# Side-chain swaps in an antibody Fv against the sulfurtransferase TusD

The starting design is an antibody Fv modelled against a helix and adjoining loop near the C-terminus of TusD, a sulfurtransferase from Sodalis glossinidius. Every structure and binding effect described here is computed, not measured.

Target sequence: MSLDYCLMVTGPAYGNQRASSALQFARALLECGHRLGTVFFYQDGVHNANRLSAPAGDEVDLVRAWHELAQQHQVALHVCAAAALRRGVTDALQASLLKRSGENLQPGFELSGLGSLVQAALGCDRFIQF

Starting design: VH: QVQLVESGGGVVRPGRSLRLSCAASGFTISDYFMNWVRQAPGKGLEWVAYIVPGTGKKYYRDSVKGRFTISRDDSKNTLYLQMNSLRTEDTAVYYCARTDVSDDSNTPPIWGMDVWGLGTTVTVSS VL: DIVMTQSPLSLSVTPGEPASISCRSSQSLYGVLLPYALDWYLQKPGHSPQLLIYLVSNRFSGVPDRFSGSGSGTEYTLKISRVEAEDVGVYYCMQGLDRPFTFGQGTKLEIK

This is the structural model for those sequences.
Amino acid sequence: MSLDYCLMVTGPAYGNQRASSALQFARALLECGHRLGTVFFYQDGVHNANRLSAPAGDEVDLVRAWHELAQQHQVALHVCAAAALRRGVTDALQASLLKRSGENLQPGFELSGLGSLVQAALGCDRFIQF
Amino acid sequence: QVQLVESGGGVVRPGRSLRLSCAASGFTISDYFMNWVRQAPGKGLEWVAYIVPGTGKKYYRDSVKGRFTISRDDSKNTLYLQMNSLRTEDTAVYYCARTDVSDDSNTPPIWGMDVWGLGTTVTVSS
Amino acid sequence: DIVMTQSPLSLSVTPGEPASISCRSSQSLYGVLLPYALDWYLQKPGHSPQLLIYLVSNRFSGVPDRFSGSGSGTEYTLKISRVEAEDVGVYYCMQGLDRPFTFGQGTKLEIK
Repeated sequence: MSLDYCLMVTGPAYGNQRASSALQFARALLECGHRLGTVFFYQDGVHNANRLSAPAGDEVDLVRAWHELAQQHQVALHVCAAAALRRGVTDALQASLLKRSGENLQPGFELSGLGSLVQAALGCDRFIQF
Repeated sequence: QVQLVESGGGVVRPGRSLRLSCAASGFTISDYFMNWVRQAPGKGLEWVAYIVPGTGKKYYRDSVKGRFTISRDDSKNTLYLQMNSLRTEDTAVYYCARTDVSDDSNTPPIWGMDVWGLGTTVTVSS
Repeated sequence: DIVMTQSPLSLSVTPGEPASISCRSSQSLYGVLLPYALDWYLQKPGHSPQLLIYLVSNRFSGVPDRFSGSGSGTEYTLKISRVEAEDVGVYYCMQGLDRPFTFGQGTKLEIK
């Protein structure tokens, strides 16, 4: 039976294993024939969307890996706007409105609000937090 | 201006079918979670089902799953509840209700059933 | 299924006096991204339900400020600071955290 999943990621791209575990889970569920509609990045998870991240040579580039997953499987990558801006992750529009000197949101990610999370969670079969 | 009106209730024998309708005006039903909620005579409220905005994915309480089908016709802006294999315990007033979870980026969503219809009565008896 | 338990089930109040209705959930409704999905509804005699409070403490549009909601975890309270005749009806709490969505049994409020 194919199920619709939504994931929430609260762990940063580096420093612990929560985001990498979420990515592995996302790949596994897709290989098992399930669907993944949305991954929502909240709290420190917003750092997964920071294209200025520079992983060590022996580390997976999680920011790029999330982008590639979204392109391959048409997964929506939503980043909590309030959490992102508070942590220095922004798109061009918000950087301009806040008079910041640049933007660093990885292509394929979109700033969004809690309404998008609620709609995704209520519209899927499995909602899983990392 | 925003309004929901249910119809299609009636008296039927057990094992029969009934189709409820809920006509919406003042908003587009495919933009909202649309719910059915029922209330047996002298009893409390019981959530029955909802249909997801956009995708139209459907979710039911276990006691009606396989017997009831929620659906919507976007061209008529109308929500439906097809009720098959009716049982006496399905006797209730049936309400349709809207849940607004839309996000306009500056206001938290209203996470509740903010618009209710007037209800339509279904009686299942021998 | 999350069970919602209300107390009292019936309440008789002198006009102008406060009222308090409790709602307990069988598991915590706390969610980091899904704020406490706990709503309060009023069903006046002969009418359909109407939303009073959403997400524990937010008054819905047009709801008088004598209504307030509070709580966390498994314990929630609706308070009416000064009960008026128009407040008569049955009050329901509902959790919207997990399917199936579930209501409390209802609390009937009457005027003495």

Binder residues are marked VH or VL and numbered sequentially along each chain; unmarked residues belong to TusD.

VH Phe33, VH Tyr50, VH Trp111 and VL Phe101 gather around Leu122. At one end of that helix, VH Asp103 hydrogen-bonds to the backbone of Gly113 and Gly115. At the other, VH Tyr59 and VL Arg99 bond to the backbone around Cys124, while VH Lys57 forms salt bridges with Asp4 and Asp125. CDR-L1 reaches Met8, Tyr42 and Gln43. Each mutant is built on, and compared with, the best design so far, called the working design.

## VL V32I/G96V

VL Val32 rests against Tyr42 and Gln43, and VL Gly96 grazes Leu122. Set against the working design, the mutant is indistinguishable in predicted binding and is not kept. VL Ile32 meets Met8 and Gln129 instead, apparently an even trade, while VL Val96 finds no lasting partner.

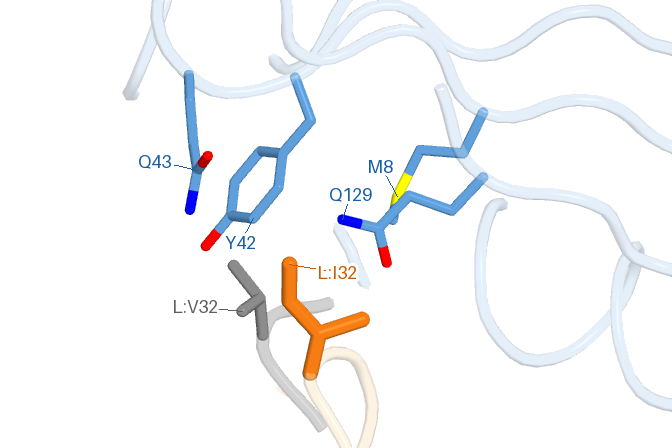
VL V32I near Met8, Tyr42 and Gln129, with the old side chain gray, the new one orange and target residues blue. Throughout, dashed lines are the polar contacts of just the one model drawn; only those that persist from model to model count as bonds in the text.

## VH I110T and VL L34Y

VL Leu34 lies against Val118; VH Ile110 has no stable contact. The predicted consequence is strengthened binding, and both swaps are kept. VL Tyr34 still meets Val118 and VH Thr110 stays unengaged, so their own contacts do not explain the gain.

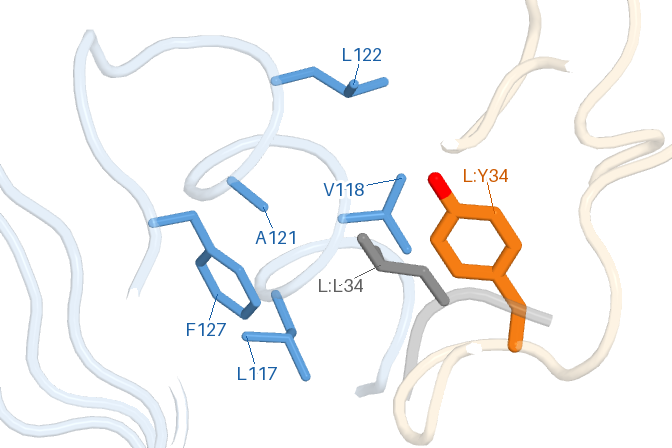
VL L34Y beside Val118, Ala121 and Phe127.

## VH V52S and VL V32I

VH Val52 covers Gly123, and VL Val32 now touches Met8 and Tyr42. The mutant loses on predicted affinity and is dropped. VL Ile32 adds Gln129, but VH Ser52 only skims Gly123. Since the isoleucine was tolerated earlier, lost nonpolar cover over the glycine is the likelier cause.

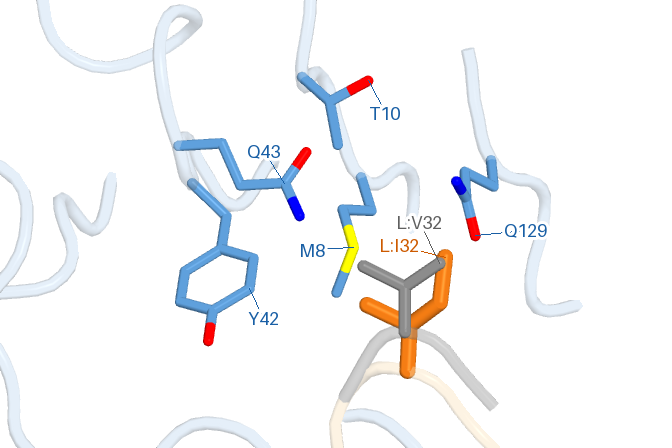
VL V32I among Met8, Tyr42 and Gln129.

## VH F33W/V52K/D103R and VL R99K

VH Phe33 touches Gln119 and Leu122, VH Val52 touches Gly123, and VH Asp103 and VL Arg99 bond to backbone at opposite ends of the helix. These swaps lower predicted affinity sharply and are discarded. The mutant has no reliable modelled position, so no contacts can explain the loss.

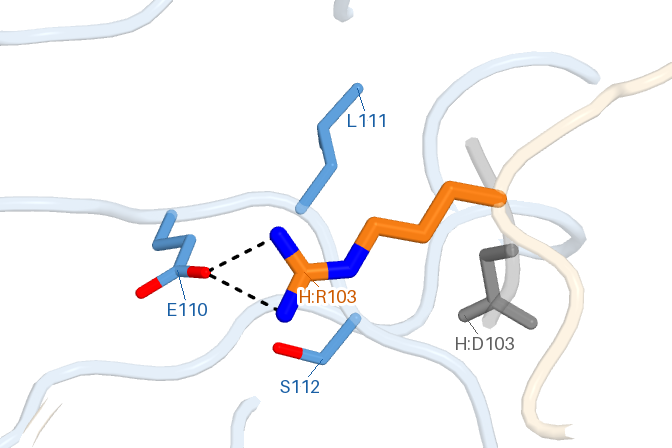
VH D103R near Glu110, Leu111 and Ser112, with the old binder superimposed on the new pose.

## VH F33L/P53L/Y59T/D103H

VH Phe33 and VH Pro53 share Gln119, while VH Tyr59 bonds along Gly123 to Asp125 and VH Asp103 to Gly113, Gly115 and Ser116. In essence, the swaps greatly reduce predicted binding, and none is kept. VH Leu53 retains Gln119, but VH Leu33 loses it, VH Thr59 bonds only to Leu122, and VH His103 merely brushes the helix. Losing hydrogen bonds at both ends plausibly contributes.

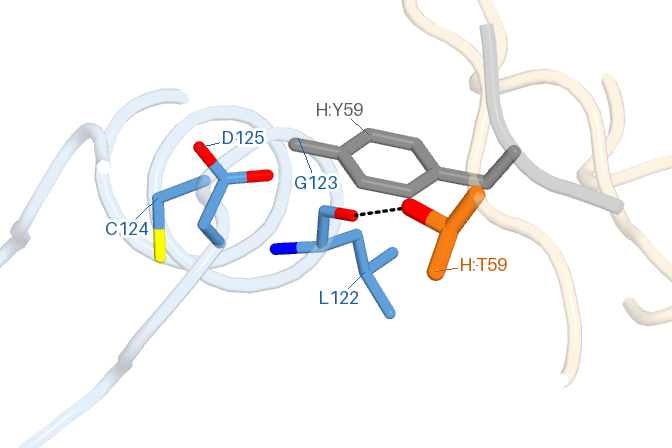
VH Y59T beside Leu122, Gly123, Cys124 and Asp125.

## VH V101T/W111E

VH Val101 touches Val118, and VH Trp111 spans Leu114, Gly115 and Val118. Compared with the working design, which stands, the mutant shows about the same predicted binding. VH Thr101 keeps Val118, whereas VH Glu111 disengages. The indole seems dispensable, perhaps because VH Asp103 and VL Tyr34 gain bonds to the Leu114 backbone.

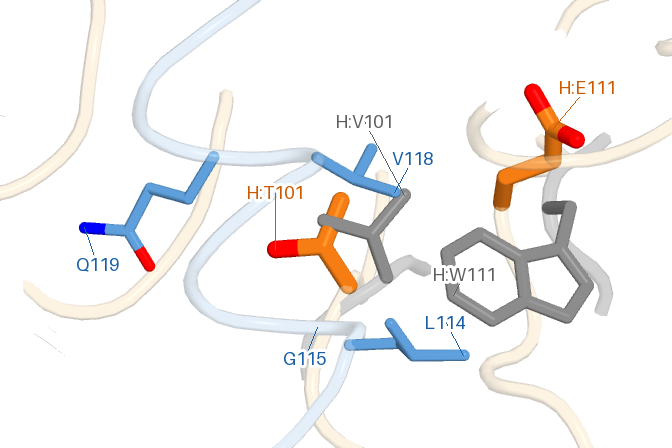
VH V101T/W111E with Leu114, Gly115, Val118 and Gln119.

## VL Y34L/A37V

VL Tyr34 leans on Val118; VL Ala37 has no regular partner. Weakened binding is the computed result, and the pair is rejected. VL Leu34 shifts to Ala121, Leu122 and Phe127, VL Val37 stays unengaged, and VH Pro53 and VH Tyr59 lose packing. The tyrosine may help seat the Fv, although its effect is not isolated.

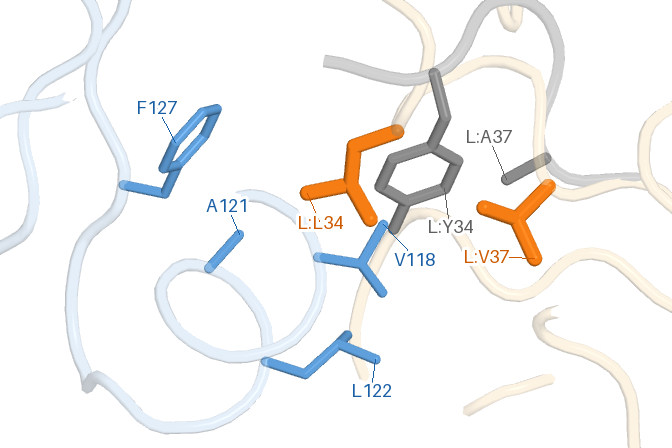
VL Y34L/A37V near Val118, Ala121, Leu122 and Phe127, with the old binder superimposed on the new pose.

## VH S105L/W111Q

VH Ser105 makes no persistent contact, while VH Trp111 covers Leu114, Gly115 and Val118. The mutant wins on predicted affinity and becomes the working design. VH Leu105 reaches Ala81 and Ser112, and VH Gln111 retains only Val118. The gain probably reflects leucine burying surface beyond the reach of serine.

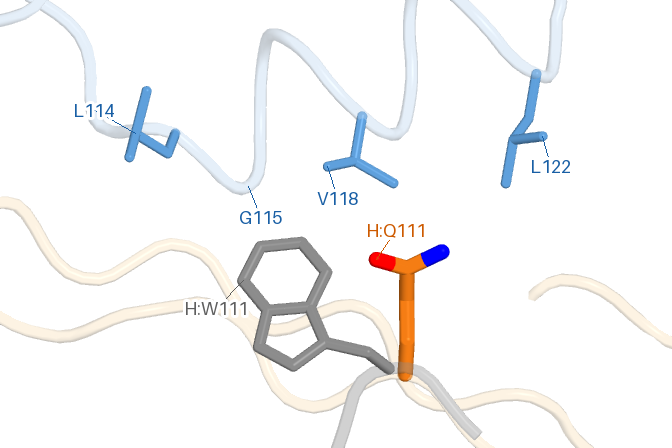
VH W111Q with Leu114, Gly115, Val118 and Leu122.

## VH L105I and VL R99V

VH Leu105 sits on Ala81 and Ser112, and VL Arg99 bonds to the backbone of Leu122 and Cys124. The pair lowers computed affinity steeply and is dropped. VH Ile105 still finds Ala81, now with Gly113, but VL Val99 loses contact. Its side chain cannot donate hydrogen bonds, which is probably the main cost.

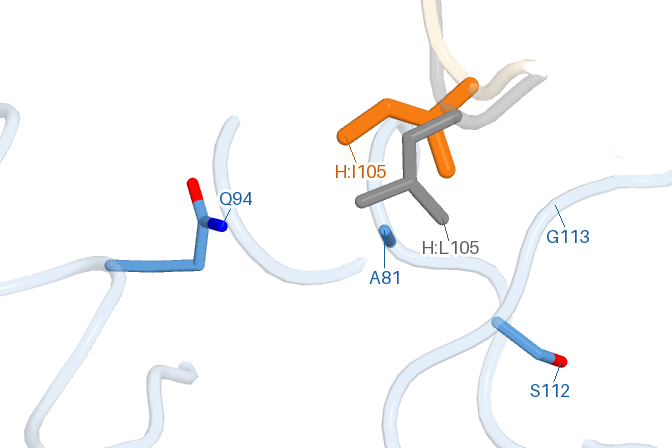
VH L105I near Ala81, Ser112 and Gly113.

## VH S102T/N106F/P108I and VL P35E

VH Ser102 grazes Gly115, and the other three residues have no settled contact. The net effect is a boost in predicted binding, so all four swaps carry forward. VH Phe106 lies across Ala81, Ala82 and Leu85, a nonpolar patch suited to an aromatic ring. It is the likeliest contributor, since VH Thr102 and VH Ile108 only brush the target and VL Glu35 stays unengaged.

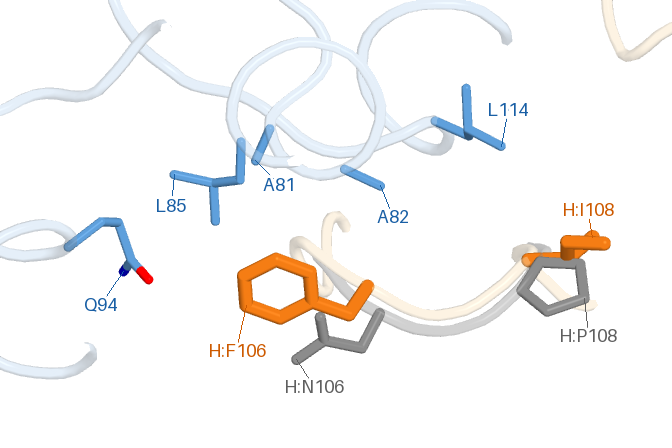
VH N106F/P108I with Ala81, Ala82, Leu85 and Leu114.

## VH F33H/K57R

VH Phe33 contacts Gln119 and Leu122; VH Lys57 pairs with Asp4 and Asp125, close to Arg35. Beside the working design, the mutant's predicted binding is far inferior, and it is discarded. VH Arg57 preserves the salt bridges, but VH His33 loses Gln119 and VH Tyr59 releases Asp125. A smaller, more polar ring may suit this site poorly, or the arginine may disturb its neighbours.

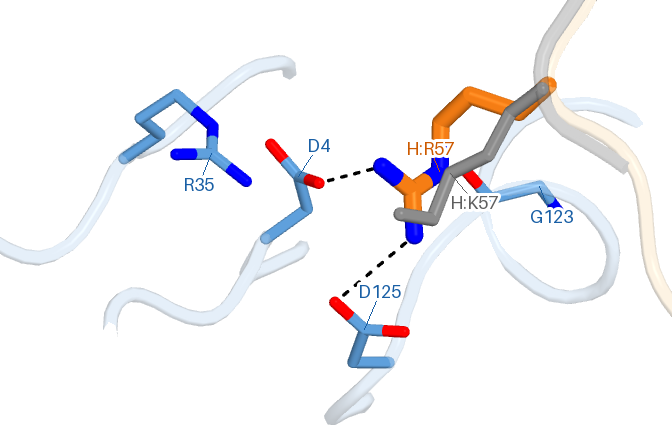
VH K57R among Asp4, Arg35, Gly123 and Asp125.

## VH L105Q and VL R99K

VH Leu105 covers Ala81 and Ser112, while VL Arg99 holds the Leu122 and Cys124 backbone. The expected consequence is weaker binding, and neither swap is kept. Both replacements preserve those contacts, yet VH Phe106 loses Ala81 and Leu85. The leucine may therefore help position the adjacent ring.

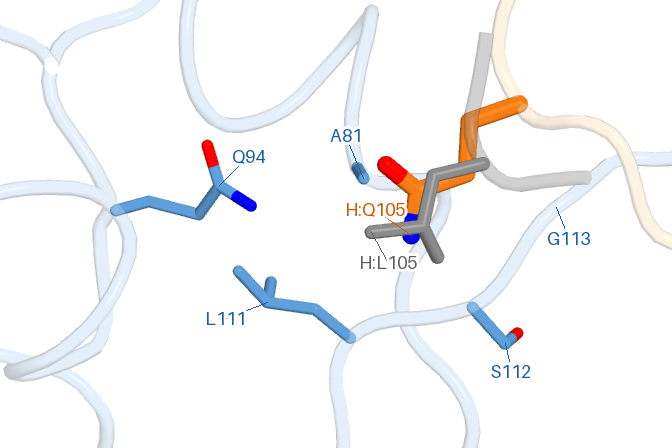
VH L105Q near Ala81, Ser112 and Gly113.

## VH Y32S/T99L

Neither VH Tyr32 nor VH Thr99 engages the target consistently. The mutant beats the working design on predicted affinity and replaces it. VH Leu99 only just reaches Leu122, and VH Ser32 remains unengaged, so the contacts leave this gain unexplained.

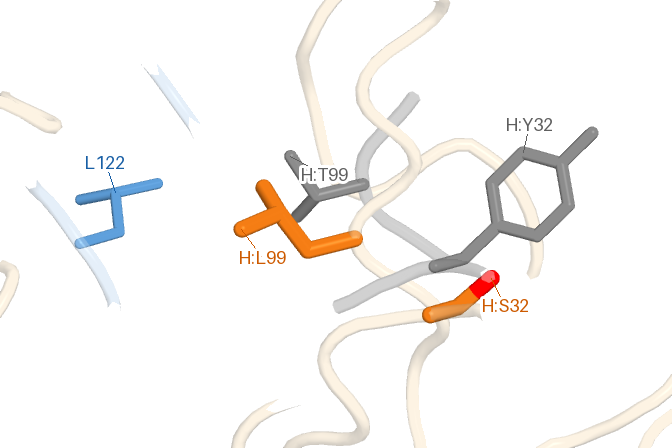
VH Y32S/T99L with Leu122.

## VH D103R/L105Q and VL G31L/R99Q

VH Asp103 and VL Arg99 bond to the two helix ends, VH Leu105 meets Ala81 and Ser112, and VL Gly31 has no stable partner. The swaps cut predicted affinity severely and are rejected. VH Gln105 keeps its packing and VL Leu31 gains Val118, but VH Arg103 bonds only to Ser116 and VL Gln99 scarcely reaches the target. The lost backbone bonds probably outweigh the additions.

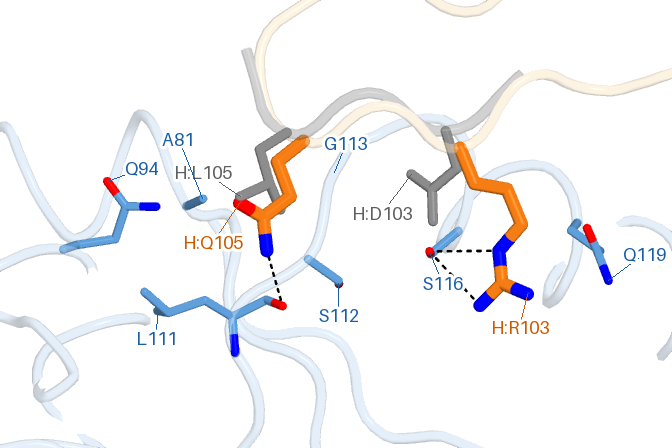
VH D103R/L105Q with Ala81, Ser112, Gly113 and Ser116.

## VH L105S and VL Y34I

VH Leu105 rests on Ala81 and Ser112; VL Tyr34 now lies against Tyr42 and Gln43 and bonds to Gln129. Put simply, the pair reduces modelled binding, and it is dropped. VH Ser105 makes only glancing contact, VH Phe106 loses Ala81 and Ala82, and VL Ile34 meets Met8 and Tyr42 without the hydrogen bond. Either swap could be responsible.

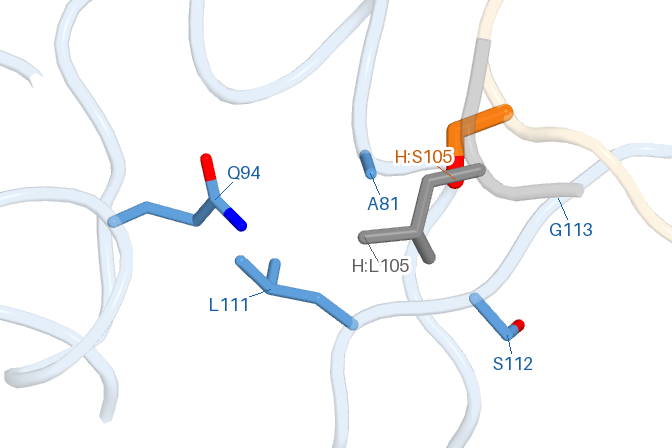
VH L105S near Ala81, Ser112 and Gly113.

## VH F33W/Y50W and VL V32F/R99L

VH Phe33 touches Gln119 and Leu122, VH Tyr50 and VL Arg99 bond to the Leu122 backbone, and VL Val32 meets Leu117, Val118 and Phe127. Set against the working design, the mutant is far inferior in predicted binding and is not kept. The larger rings retain their packing, but VH Trp50 and VL Leu99 make no backbone bonds, and VH Tyr59 loses its bond to Cys124. Added bulk apparently cannot replace these polar contacts.

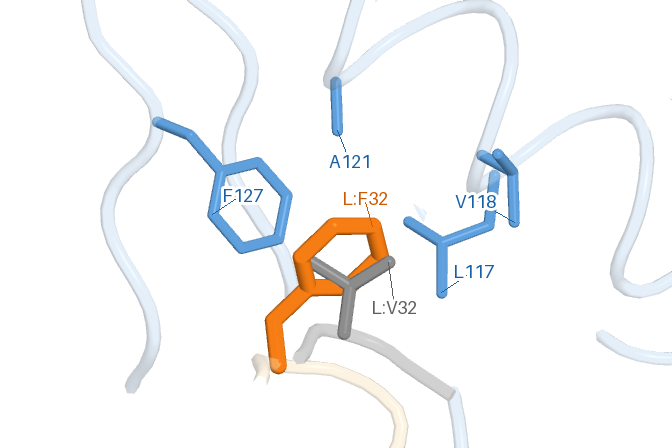
VL V32F with Leu117, Val118, Ala121 and Phe127.

## The resulting design and what TusD asks of a binder

The best design overall carries VH Y32S/T99L/S102T/S105L/N106F/P108I/I110T/W111Q and VL L34Y/P35E. It is predicted to bind far better than the starting design, through a confidently modelled interface.

Final design: VH: QVQLVESGGGVVRPGRSLRLSCAASGFTISDSFMNWVRQAPGKGLEWVAYIVPGTGKKYYRDSVKGRFTISRDDSKNTLYLQMNSLRTEDTAVYYCARLDVTDDLFTIPTQGMDVWGLGTTVTVSS VL: DIVMTQSPLSLSVTPGEPASISCRSSQSLYGVLYEYALDWYLQKPGHSPQLLIYLVSNRFSGVPDRFSGSGSGTEYTLKISRVEAEDVGVYYCMQGLDRPFTFGQGTKLEIK

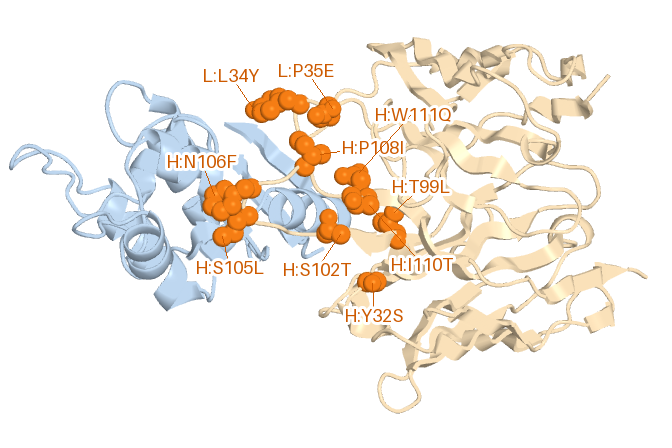
The final complex, with TusD pale blue, the binder pale orange and side chains that differ from the start as orange spheres.

The predictions favor a binder that hydrogen-bonds to both ends of the helix running from Leu114 to Gly123 and covers the nonpolar face between them. Because every mutant combines swaps, the preferences at single positions remain inferences.

At the start of the helix they favor VH Asp103, whose carboxylate suits exposed backbone amides. At its end they favor the donors VH Tyr50, VH Tyr59 and VL Arg99, with a positive charge at VH 57 facing Asp4 and Asp125. VH Phe33, VH Val52 and VL Phe101 supply nonpolar cover over Leu122 and Gly123. On the flanks, hydrophobic VH Leu105 and VH Phe106 extend the interface to the Ala81 patch, and VL Tyr34 offers both a ring and a hydroxyl near Tyr42 and Gln129. VH 111 does not appear to need an aromatic ring.

The predictions disfavor polar residues at VH 52 or VH 105, aliphatic ones at VL 34, and replacement of VH Phe33. Above all, they disfavor giving up hydrogen bonds to the target backbone at either end of the helix, even in exchange for more packing.